# Fitting an antibody Fv to an archaeal zinc-finger protein

A surface that mixes opposite charges with small nonpolar patches poses a delicate problem: a binder must cover the patches while replacing the water stripped from the polar groups beside them. The target here, UCP032676 C2H2 type zinc-finger domain-containing protein from a Candidatus Bathyarchaeota archaeon, presents such a surface across helices, strands and loops. Nothing here is measured, and all structures and effects on binding are computed.

Target: MAKKHVVPDFVFRCPICDLRFRKSRAVAQHLFMKRDREHIEWLKKNSIDYNEKNEAKKREAILKIKNVVEGSSLFRV

Starting Fv: VH: EVKLLESGPGLVQPSQTLSLTCTVSGFSLTSYSVSWVRQPPGKGLEWIAAIYADGSANYNSALKSRLSINRDTSKSQVFLKMNSLQTEDTAIYFCTRSIRALGKMYWGPGTMVTVSS VL: DIQMTQSPPSLSASLGDKVTITCQASQDIDKLLAWYQQKPGKAPRQLIRYASTLELGTPSRFSGSGSGRDFSFSISNVASEDIASYYCLQLRGLTTFGAGTKLEIK

Modelled complex:
């Protein structure tokens, strides 16, 4: 009997485009990286500098988004 | 800006297959989901199916055995097929896009489908 | 699926009345509820998003409230142009609609 890996269910979603993710960080990275108007407007409303070049500051921005995602049912499937 | 436009056959006979096309502009199908909603004359609105940005689909459970939804992302088109049409399937069929972050849906003007012998 | 129970199915009101329509969700939908107006032969027009936020162009005599499972929509000072059907819909899961409420002016 082969051992089966348990893959986490999709728990999170992007509330702009409905893409589903297993982890909150994946949603956060998605939100940070999308460049269409609606995703950029969301970043602006949440005071995220999406033009940031410094890698440590990018990681801080993604963590800030991750906290927003984890704190709101808007991002839950 | 964001536009959705339905096209379909207008009149079809019972037992035939309905084929509807939604042509979209102002957004990419690989970035947003598209749904179909219908409304029989004088009746309420009924959600039918959606195709999501990753290509996966969901269907109204009461209709699922007769439905398929597909897309051609390079042509910005979404296709709905419904088999085994009956007169009860007579309705205006709308193509929609929702954005949950805004609590908003965009609607096409709808296309009337009449199922009659 | 999340079921939306909308009541009443119809209302008859005099000009200037206040009317209230309710929707109850079969499970918690937070504030992911919208209210739509539909006049005969037209596509639905969204009036309210997030249960209580008016869309641009929605007259202030329209209002919405609620969260979780219980939601209300009200029209104060009903006018003749308000003759329409009104629908709630939830955006938490697979979109589903209330059965609608027809408003008539007597």
């Amino acid at each position: 009997m082969a051992k089966k890996h348990v893959v986490p269910d999709f728990v999170f979603r992007c509330p702009i485009c409905d893409l589903r993710f297993r982890k909150s960080r994946a949603v956060a990275q998605h939100l940070f990286m999308k460049r269409d108007r609606e995703h950029i407007e969301w970043l602006k409303k949440n005071s995220i500098d999406y033009n940031e070049k410094n890698e440590a500051k990018k990681r801080e921005a993604i963590l800030k988004i991750k906290n927003v995602v984890e704190g709101s049912s808007l991002f839950r499937v | 800006e964001v536009k959705l436009l339905e096209s379909g056959p207008g009149l079809v006979q019972p037992s035939q297959t309905l084929s509807l096309t939604c042509t979209v502009s102002g957004f990419s199908l690989t970035s947003y989901s598209v749904s179909w909603v219908r409304q029989p004359p004088g009746k309420g609105l009924e959600w039918i199916a959606a195709i999501y940005a990753d290509g996966s689909a969901n269907y109204n459970s009461a209709l699922k055995s007769r439905l398929s939804i597909n897309r051609d992302t390079s042509k910005s088109q979404v296709f709905l097929k419904m088999n085994s049409l009956q007169t009860e399937d007579t309705a205006i069929y709308f193509c929609t896009r929702s954005i949950r972050a805004l609590g908003k849906m965009y609607w096409g003007p709808g296309t009337m489908v009449t199922v009659s012998s | 699926d999340i079921q939306m129970t909308q009541s009443p199915p119809s209302l008859s009101a005099s000009l200037g009345d206040k009317v209230t329509i309710t929707c109850q969700a079969s499970q918690d939908i937070d504030k992911l509820l919208a209210w739509y107006q539909q006049k005969p032969g037209k596509a639905p027009r969204q009036l309210i998003r997030y249960a209580s936020t008016l869309e641009l162009g929605t007259p202030s005599r329209f209002s919405g409230s609620g969260s979780g499972r219980d939601f209300s929509f009200s029209i104060s000072n009903v006018a003749s142009e308000d003759i329409a059907s009104y629908y709630c819909l939830q955006l938490r899961g697979l979109t589903t609609f209330g059965a609608g409420t027809k408003l008539e002016i007597k």

Numbering is sequential along each chain. Binder residues are labeled VH or VL, and unlabeled residues belong to the target. The starting Fv is the first lead.

## 1. VH S31T and VH L102Y

VH S31, in CDR-H1, hydrogen-bonds to K34, while VH L102, in CDR-H3, has no steady partner. The variant is predicted to engage the target more strongly than the starting Fv, and becomes the current lead.

VH Y102 hydrogen-bonds to the backbone of E38 and W42 and packs against E38 and K45. VH T31 only grazes the target, and the VH S33 bond to D18 and VH A53 contact with L19 disappear. The tyrosine, combining a broad ring with a hydroxyl, is the likelier contributor, though neither replacement is tested alone.

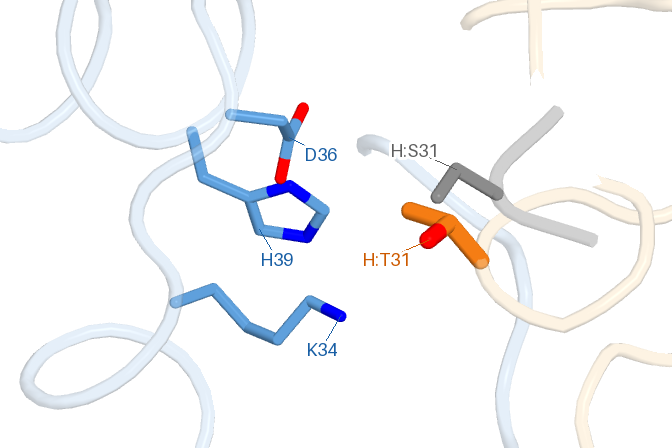
VH S31T near K34, D36 and H39, with the old side chain gray, the new one orange and target residues blue. Throughout, dashed lines are the polar contacts of just the one model drawn; the text counts only contacts that most of the models share.

## 2. VH R100E and VL G93Y

VH R100, in CDR-H3, forms a salt bridge with D18, pairs its backbone with that of P15 and packs against the like-charged R13. VL G93, in CDR-L3, brushes R13. Predicted binding by the variant trails that of the current lead by a wide margin.

No reliable pose emerges. Glutamate might suit R13 but repel D18, and tyrosine may not fit where glycine sat. Either could be responsible.

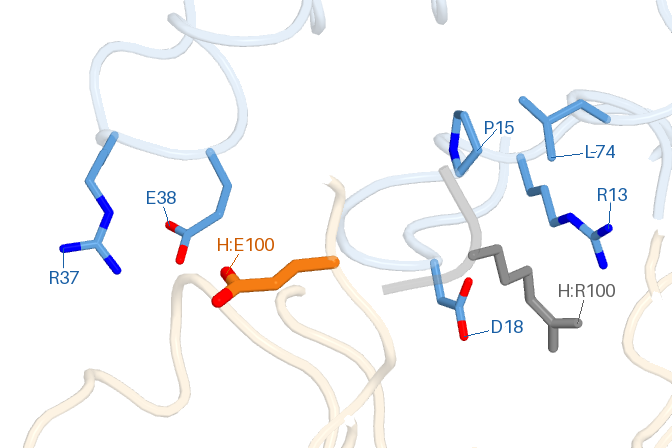
VH R100E laid onto the earlier pose, with R13, P15, D18, R37, E38 and L74.

## 3. VH I99D and VL G93S

VH I99, in CDR-H3, rests against I16 and E38, and VL G93 lies at the edge of R13. Here the replacements lower predicted binding.

The Fv docks differently. VH D99 finds no lasting contact, while VL S93 hydrogen-bonds to the C17 backbone and packs against L19. A carboxylate is plausibly a poor match for a nonpolar side chain and a neighboring acid.

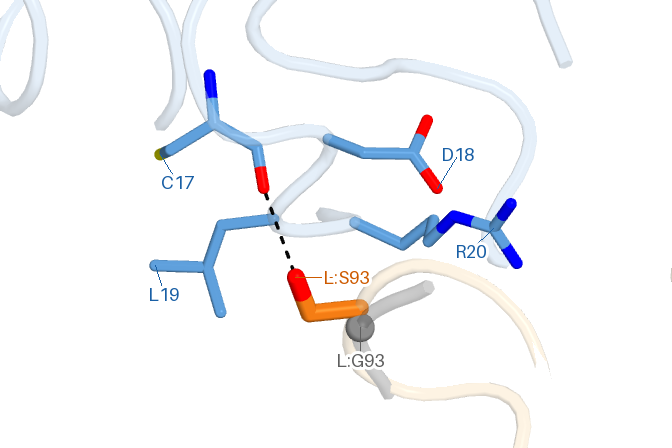
VL G93S with C17, D18, L19 and R20, the old binder laid onto the new pose.

## 4. VH N58Q and VL R92K

VH N58, in CDR-H2, skims R20. VL R92, in CDR-L3, packs against S73 and R76, bonds to the R76 backbone and makes a backbone hydrogen bond to R13. The computed effect on binding is about neutral, and the current lead stays.

VH Q58 remains peripheral. VL K92 keeps only the bond to R13, while VL D30 gains one to S73. The arginine's extra contacts appear dispensable or compensated.

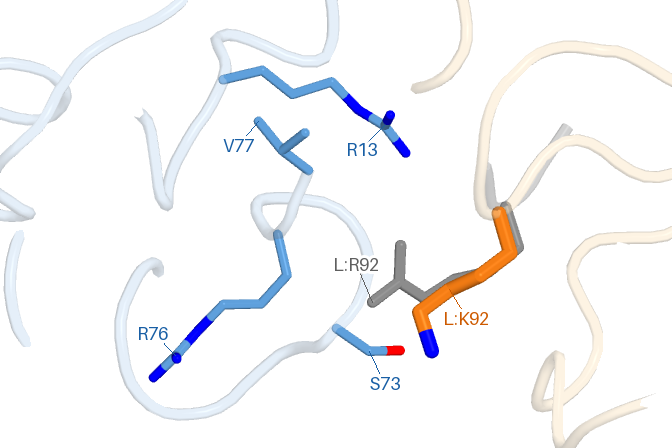
VL R92K with R13, S73, R76 and V77.

## 5. VH A101V and VH Y102F

VH A101 sits against P15, backbone bonded to backbone, and VH Y102 bonds to the E38 and W42 backbone. The replacements leave the Fv a weaker binder in the prediction.

Its placement is uncertain. Phenylalanine keeps the ring but lacks the hydroxyl, and branched valine may crowd P15, so there are two plausible causes.

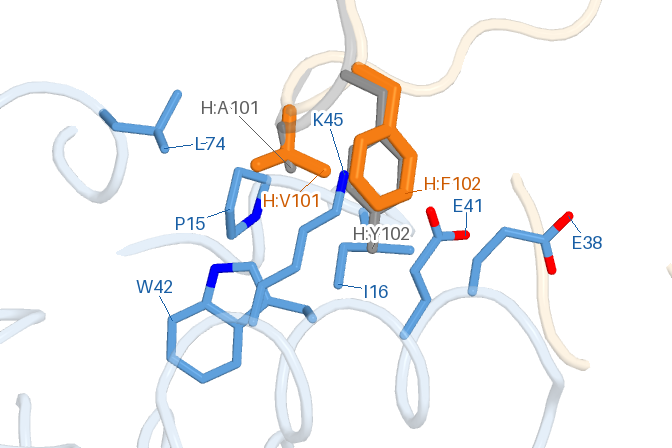
VH A101V and VH Y102F with P15, I16, E38, E41, W42, K45 and L74.

## 6. VH Y52Q and VH R100I

VH Y52, in CDR-H2, lies against D18 and R20, and VH R100 contacts R13, P15 and D18. The variant is expected to engage the target about as strongly as the current lead, which is retained.

VH Q52 makes only glancing contact. VH I100 loses the salt bridge but keeps the P15 backbone bond and packing on R13 and P15. Elsewhere, VL bonds to S73 and V77 appear and the VH S56 bond to R20 goes. Relief of repulsion from R13 may offset the lost bridge.

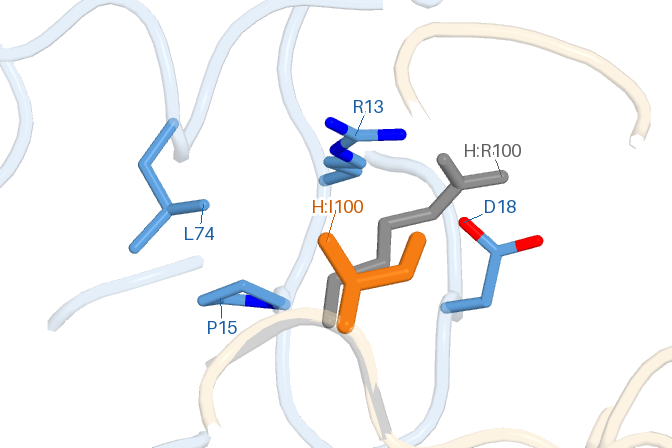
VH R100I with R13, P15, D18 and L74.

## 7. VH D54N and VH R100A

VH D54, in CDR-H2, packs against L19, and VH R100 reaches across R13, P15 and D18. Modelled binding resembles that of the current lead, so neither replacement is adopted.

VH N54 still meets L19, although VH S56 again releases R20. Even alanine at VH 100 preserves the packing and backbone bond with P15, suggesting that the main chain does much of this position's work.

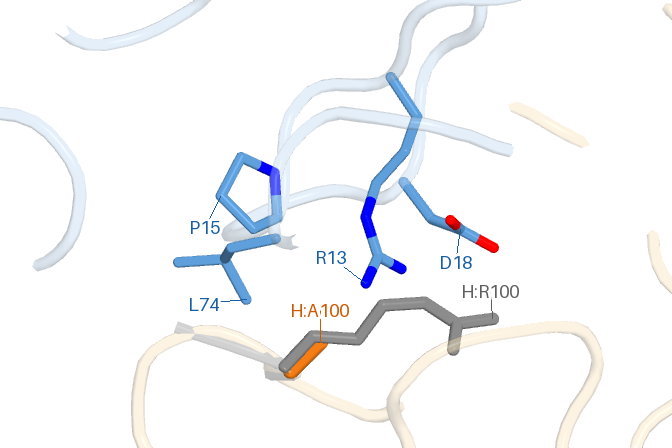
VH R100A with R13, P15, D18 and L74.

## 8. VH A101S and VH Y102G

VH A101 touches P15, and VH Y102 spans E38, W42 and K45. Here the pair reduces predicted binding.

No dependable pose is found. Serine puts a hydroxyl beside a nonpolar proline, while glycine removes the whole tyrosine side chain and may loosen the loop. This design cannot separate the two effects.

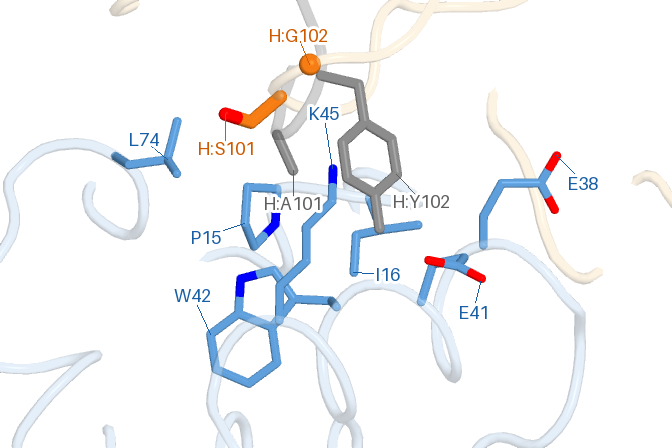
VH A101S and VH Y102G laid onto the earlier pose, with P15, I16, E38, E41, W42, K45 and L74.

## 9. VH Y52W and VH S56Q

In CDR-H2, VH Y52 covers D18 and R20, and VH S56 hydrogen-bonds to R20. The replacements have essentially no computed effect on binding, and the current lead stands.

VH W52 packs on D18 alone, and VH Q56 merely brushes R20. With both glutamine and tryptophan tolerated at VH 52, this edge seems undemanding.

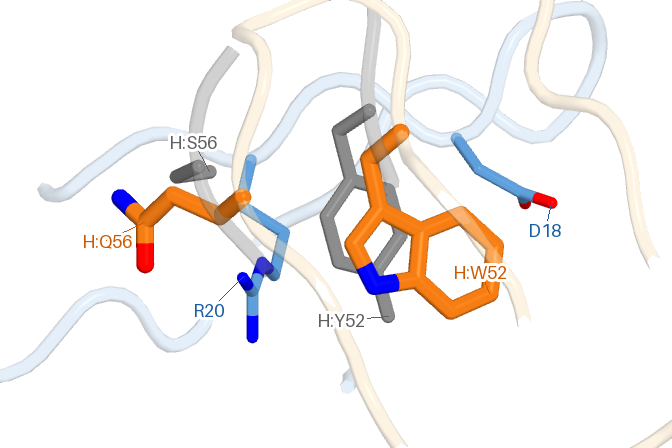
VH Y52W and VH S56Q with D18 and R20.

## 10. VH R100S and VH Y102I

VH R100 engages R13, P15 and D18, while VH Y102 bonds to the helix bearing E38 and W42. The pair leaves the Fv a poorer binder by prediction.

The complex cannot be placed with confidence. Since VH 100 has accepted a side chain as small as alanine, suspicion falls more on the isoleucine at VH 102, which has neither ring nor hydroxyl.

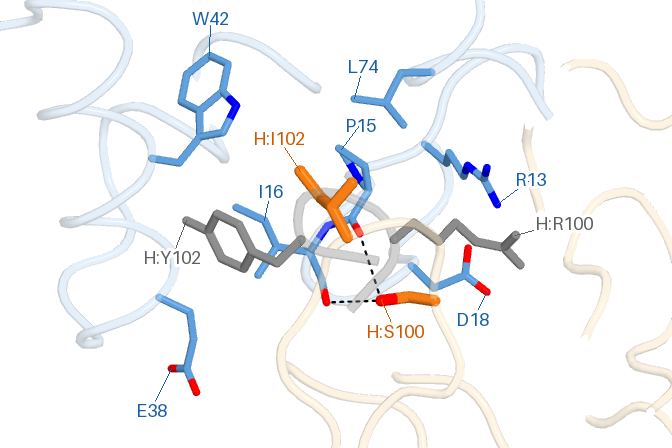
VH R100S and VH Y102I with R13, P15, I16, D18, E38, W42 and L74.

## 11. VH N58D and VH R100Y

VH N58 scarcely reaches R20, whereas VH R100 lies among R13, P15 and D18. The variant is predicted to engage the target far less strongly than the current lead.

Without a trustworthy pose, no contacts explain the loss. A rigid ring may not fit where arginine, isoleucine and alanine do, but the new charge at VH 58 could also matter.

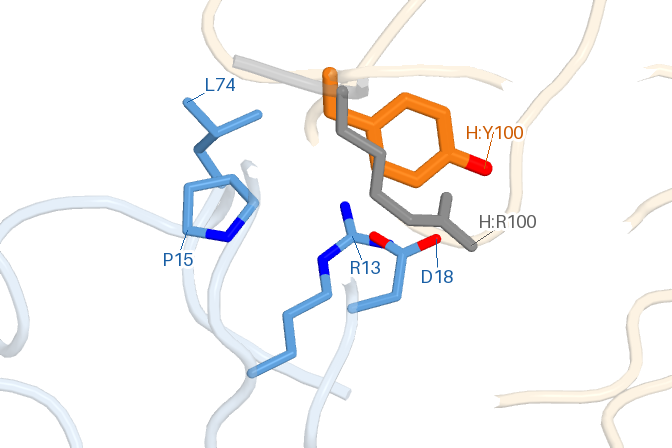
VH R100Y with R13, P15, D18 and L74.

## 12. VH S98A and VL L32I

VH S98, in CDR-H3, grazes I16 and D18, and VL L32, in CDR-L1, packs against L74. Computed binding surpasses that of the current lead, and both replacements are carried forward.

VH A98 lightly touches I16, and VL I32 keeps the nonpolar contact with L74. VH T31 gains a bond to K34 as VH S56 loses its bond to R20. These small shifts do not clearly explain the gain.

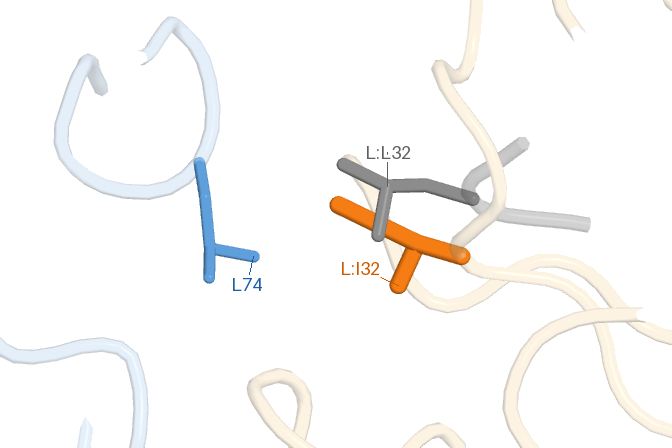
VL L32I with L74.

## 13. VH Y32L and VL D30E

VH Y32, in CDR-H1, packs against I16 and C17 and both packs against and hydrogen-bonds to D36, E38 and H39. VL D30, in CDR-L1, just reaches S73. Here the replacements weaken predicted binding.

VH L32 still packs on I16, C17 and E38 but makes no hydrogen bonds, and VH T31 lets go of K34. VL E30 gains bonds to S73 and VH Y102 touches E41, yet these probably cannot repay the loss of a hydroxyl amid polar groups.

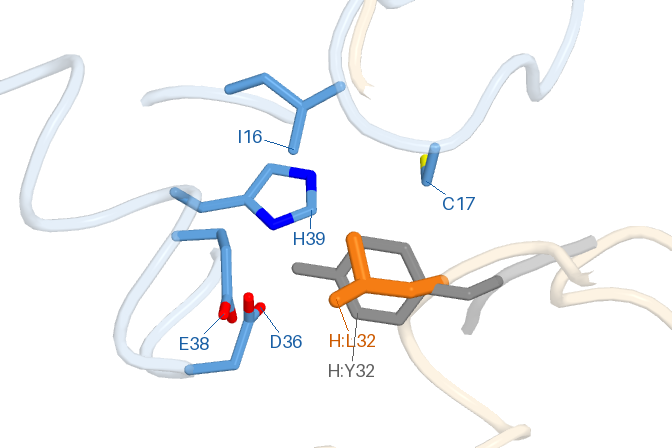
VH Y32L with I16, C17, D36, E38 and H39.

## 14. VH Y102G

In the current lead, VH Y102 packs against W42 and bonds to the E38 and W42 backbone. The replacement is computed to be strongly unfavorable for binding.

No convincing pose remains. This single change shows that the position matters, probably because tyrosine anchors the loop to the helix, although glycine's flexibility may add to the cost.

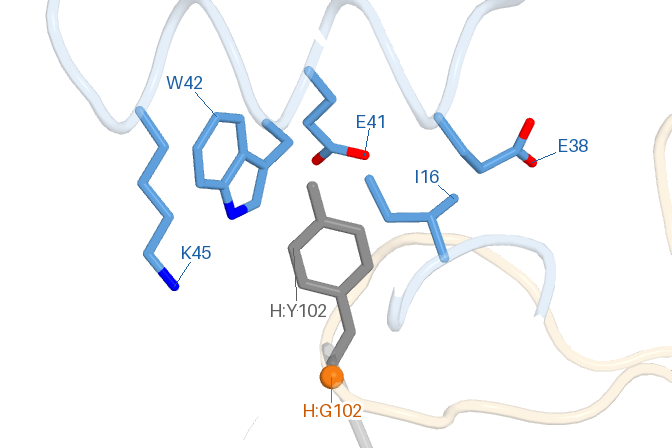
VH Y102G laid onto the earlier pose, with I16, E38, E41, W42 and K45.

## 15. VH T30R and VH K104L

Neither VH T30, in CDR-H1, nor VH K104, in CDR-H3, steadily touches the target. The replacements leave the Fv a much stronger binder in the prediction, and this design becomes the current lead.

The new side chains also stay off the target. VH T31 now packs on D36 instead of bonding to K34, and VH R97 packs on E38. VH Y32 releases C17 and shifts its E38 bond to the backbone. An indirect effect on loop shape is plausible, but the contacts do not account for so large a gain.

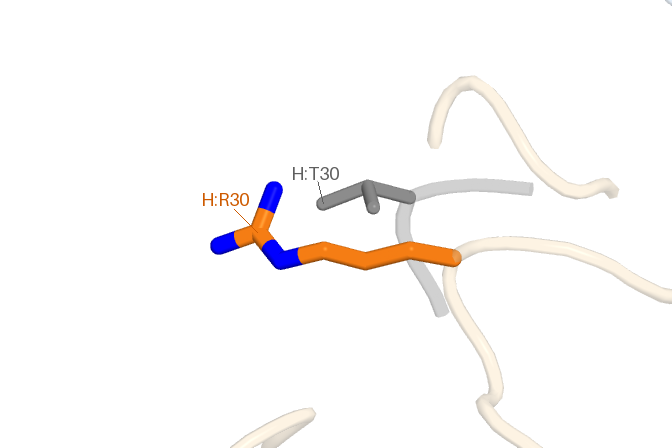
VH T30R, with no target residue close enough to be drawn.

## 16. VH A98T

VH A98 now has no persistent target contact. The variant is predicted to engage the target more strongly than the current lead, and the replacement is kept.

VH T98 only skims D18, while VL R92 loses its bonds to R13 and R76 along with its like-charge approach to R13. Reduced repulsion or a better-braced CDR-H3 might help, though the contacts leave the cause open.

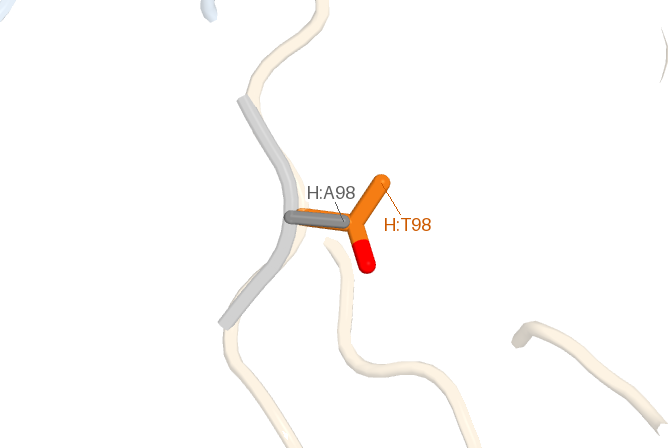
VH A98T, with no target residue close enough to be drawn.

## What this target asks of a binder

Design 16 is the best overall, with a confidently modelled interface and predicted binding far above that of the starting Fv. It carries VH T30R, S31T, S98T, L102Y and K104L, together with VL L32I.

Final Fv: VH: EVKLLESGPGLVQPSQTLSLTCTVSGFSLRTYSVSWVRQPPGKGLEWIAAIYADGSANYNSALKSRLSINRDTSKSQVFLKMNSLQTEDTAIYFCTRTIRAYGLMYWGPGTMVTVSS VL: DIQMTQSPPSLSASLGDKVTITCQASQDIDKILAWYQQKPGKAPRQLIRYASTLELGTPSRFSGSGSGRDFSFSISNVASEDIASYYCLQLRGLTTFGAGTKLEIK

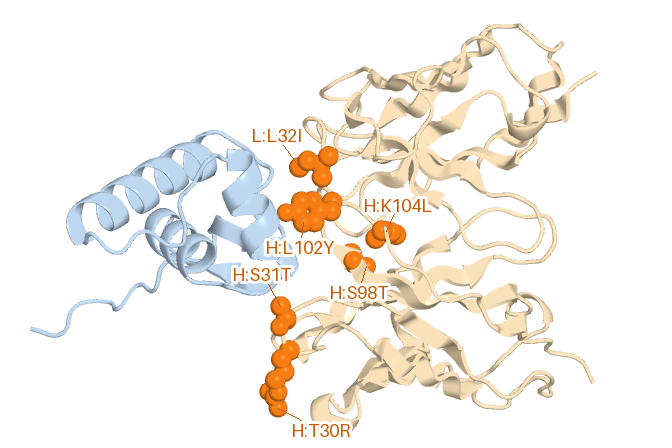
The final complex, with the target pale blue, the binder pale orange and side chains that differ from the start as orange spheres.

The predictions favor tyrosines on the helix around E38: VH Y102 bonding to the E38 and W42 backbone, and VH Y32 bonding to D36 and the E38 backbone. VH R97 adds a salt bridge to E38, though it is never varied. Nonpolar side chains seem to suit VH 99 against I16 and VL 32 against L74.

At P15, the predictions favor backbone pairing through VH 100 and VH 101, with alanine at the latter. Arginine, isoleucine or alanine serves at VH 100. The CDR-H2 edge near D18 and R20 is more permissive, and positions with little or no contact, such as VH 30, 98 and 104, deserve attention.

The clearest thing to avoid is losing the tyrosine at VH 102. On the weaker evidence of paired replacements, the predictions also disfavor leucine at VH 32, aspartate at VH 99, glutamate or tyrosine at VH 100, and valine or serine at VH 101.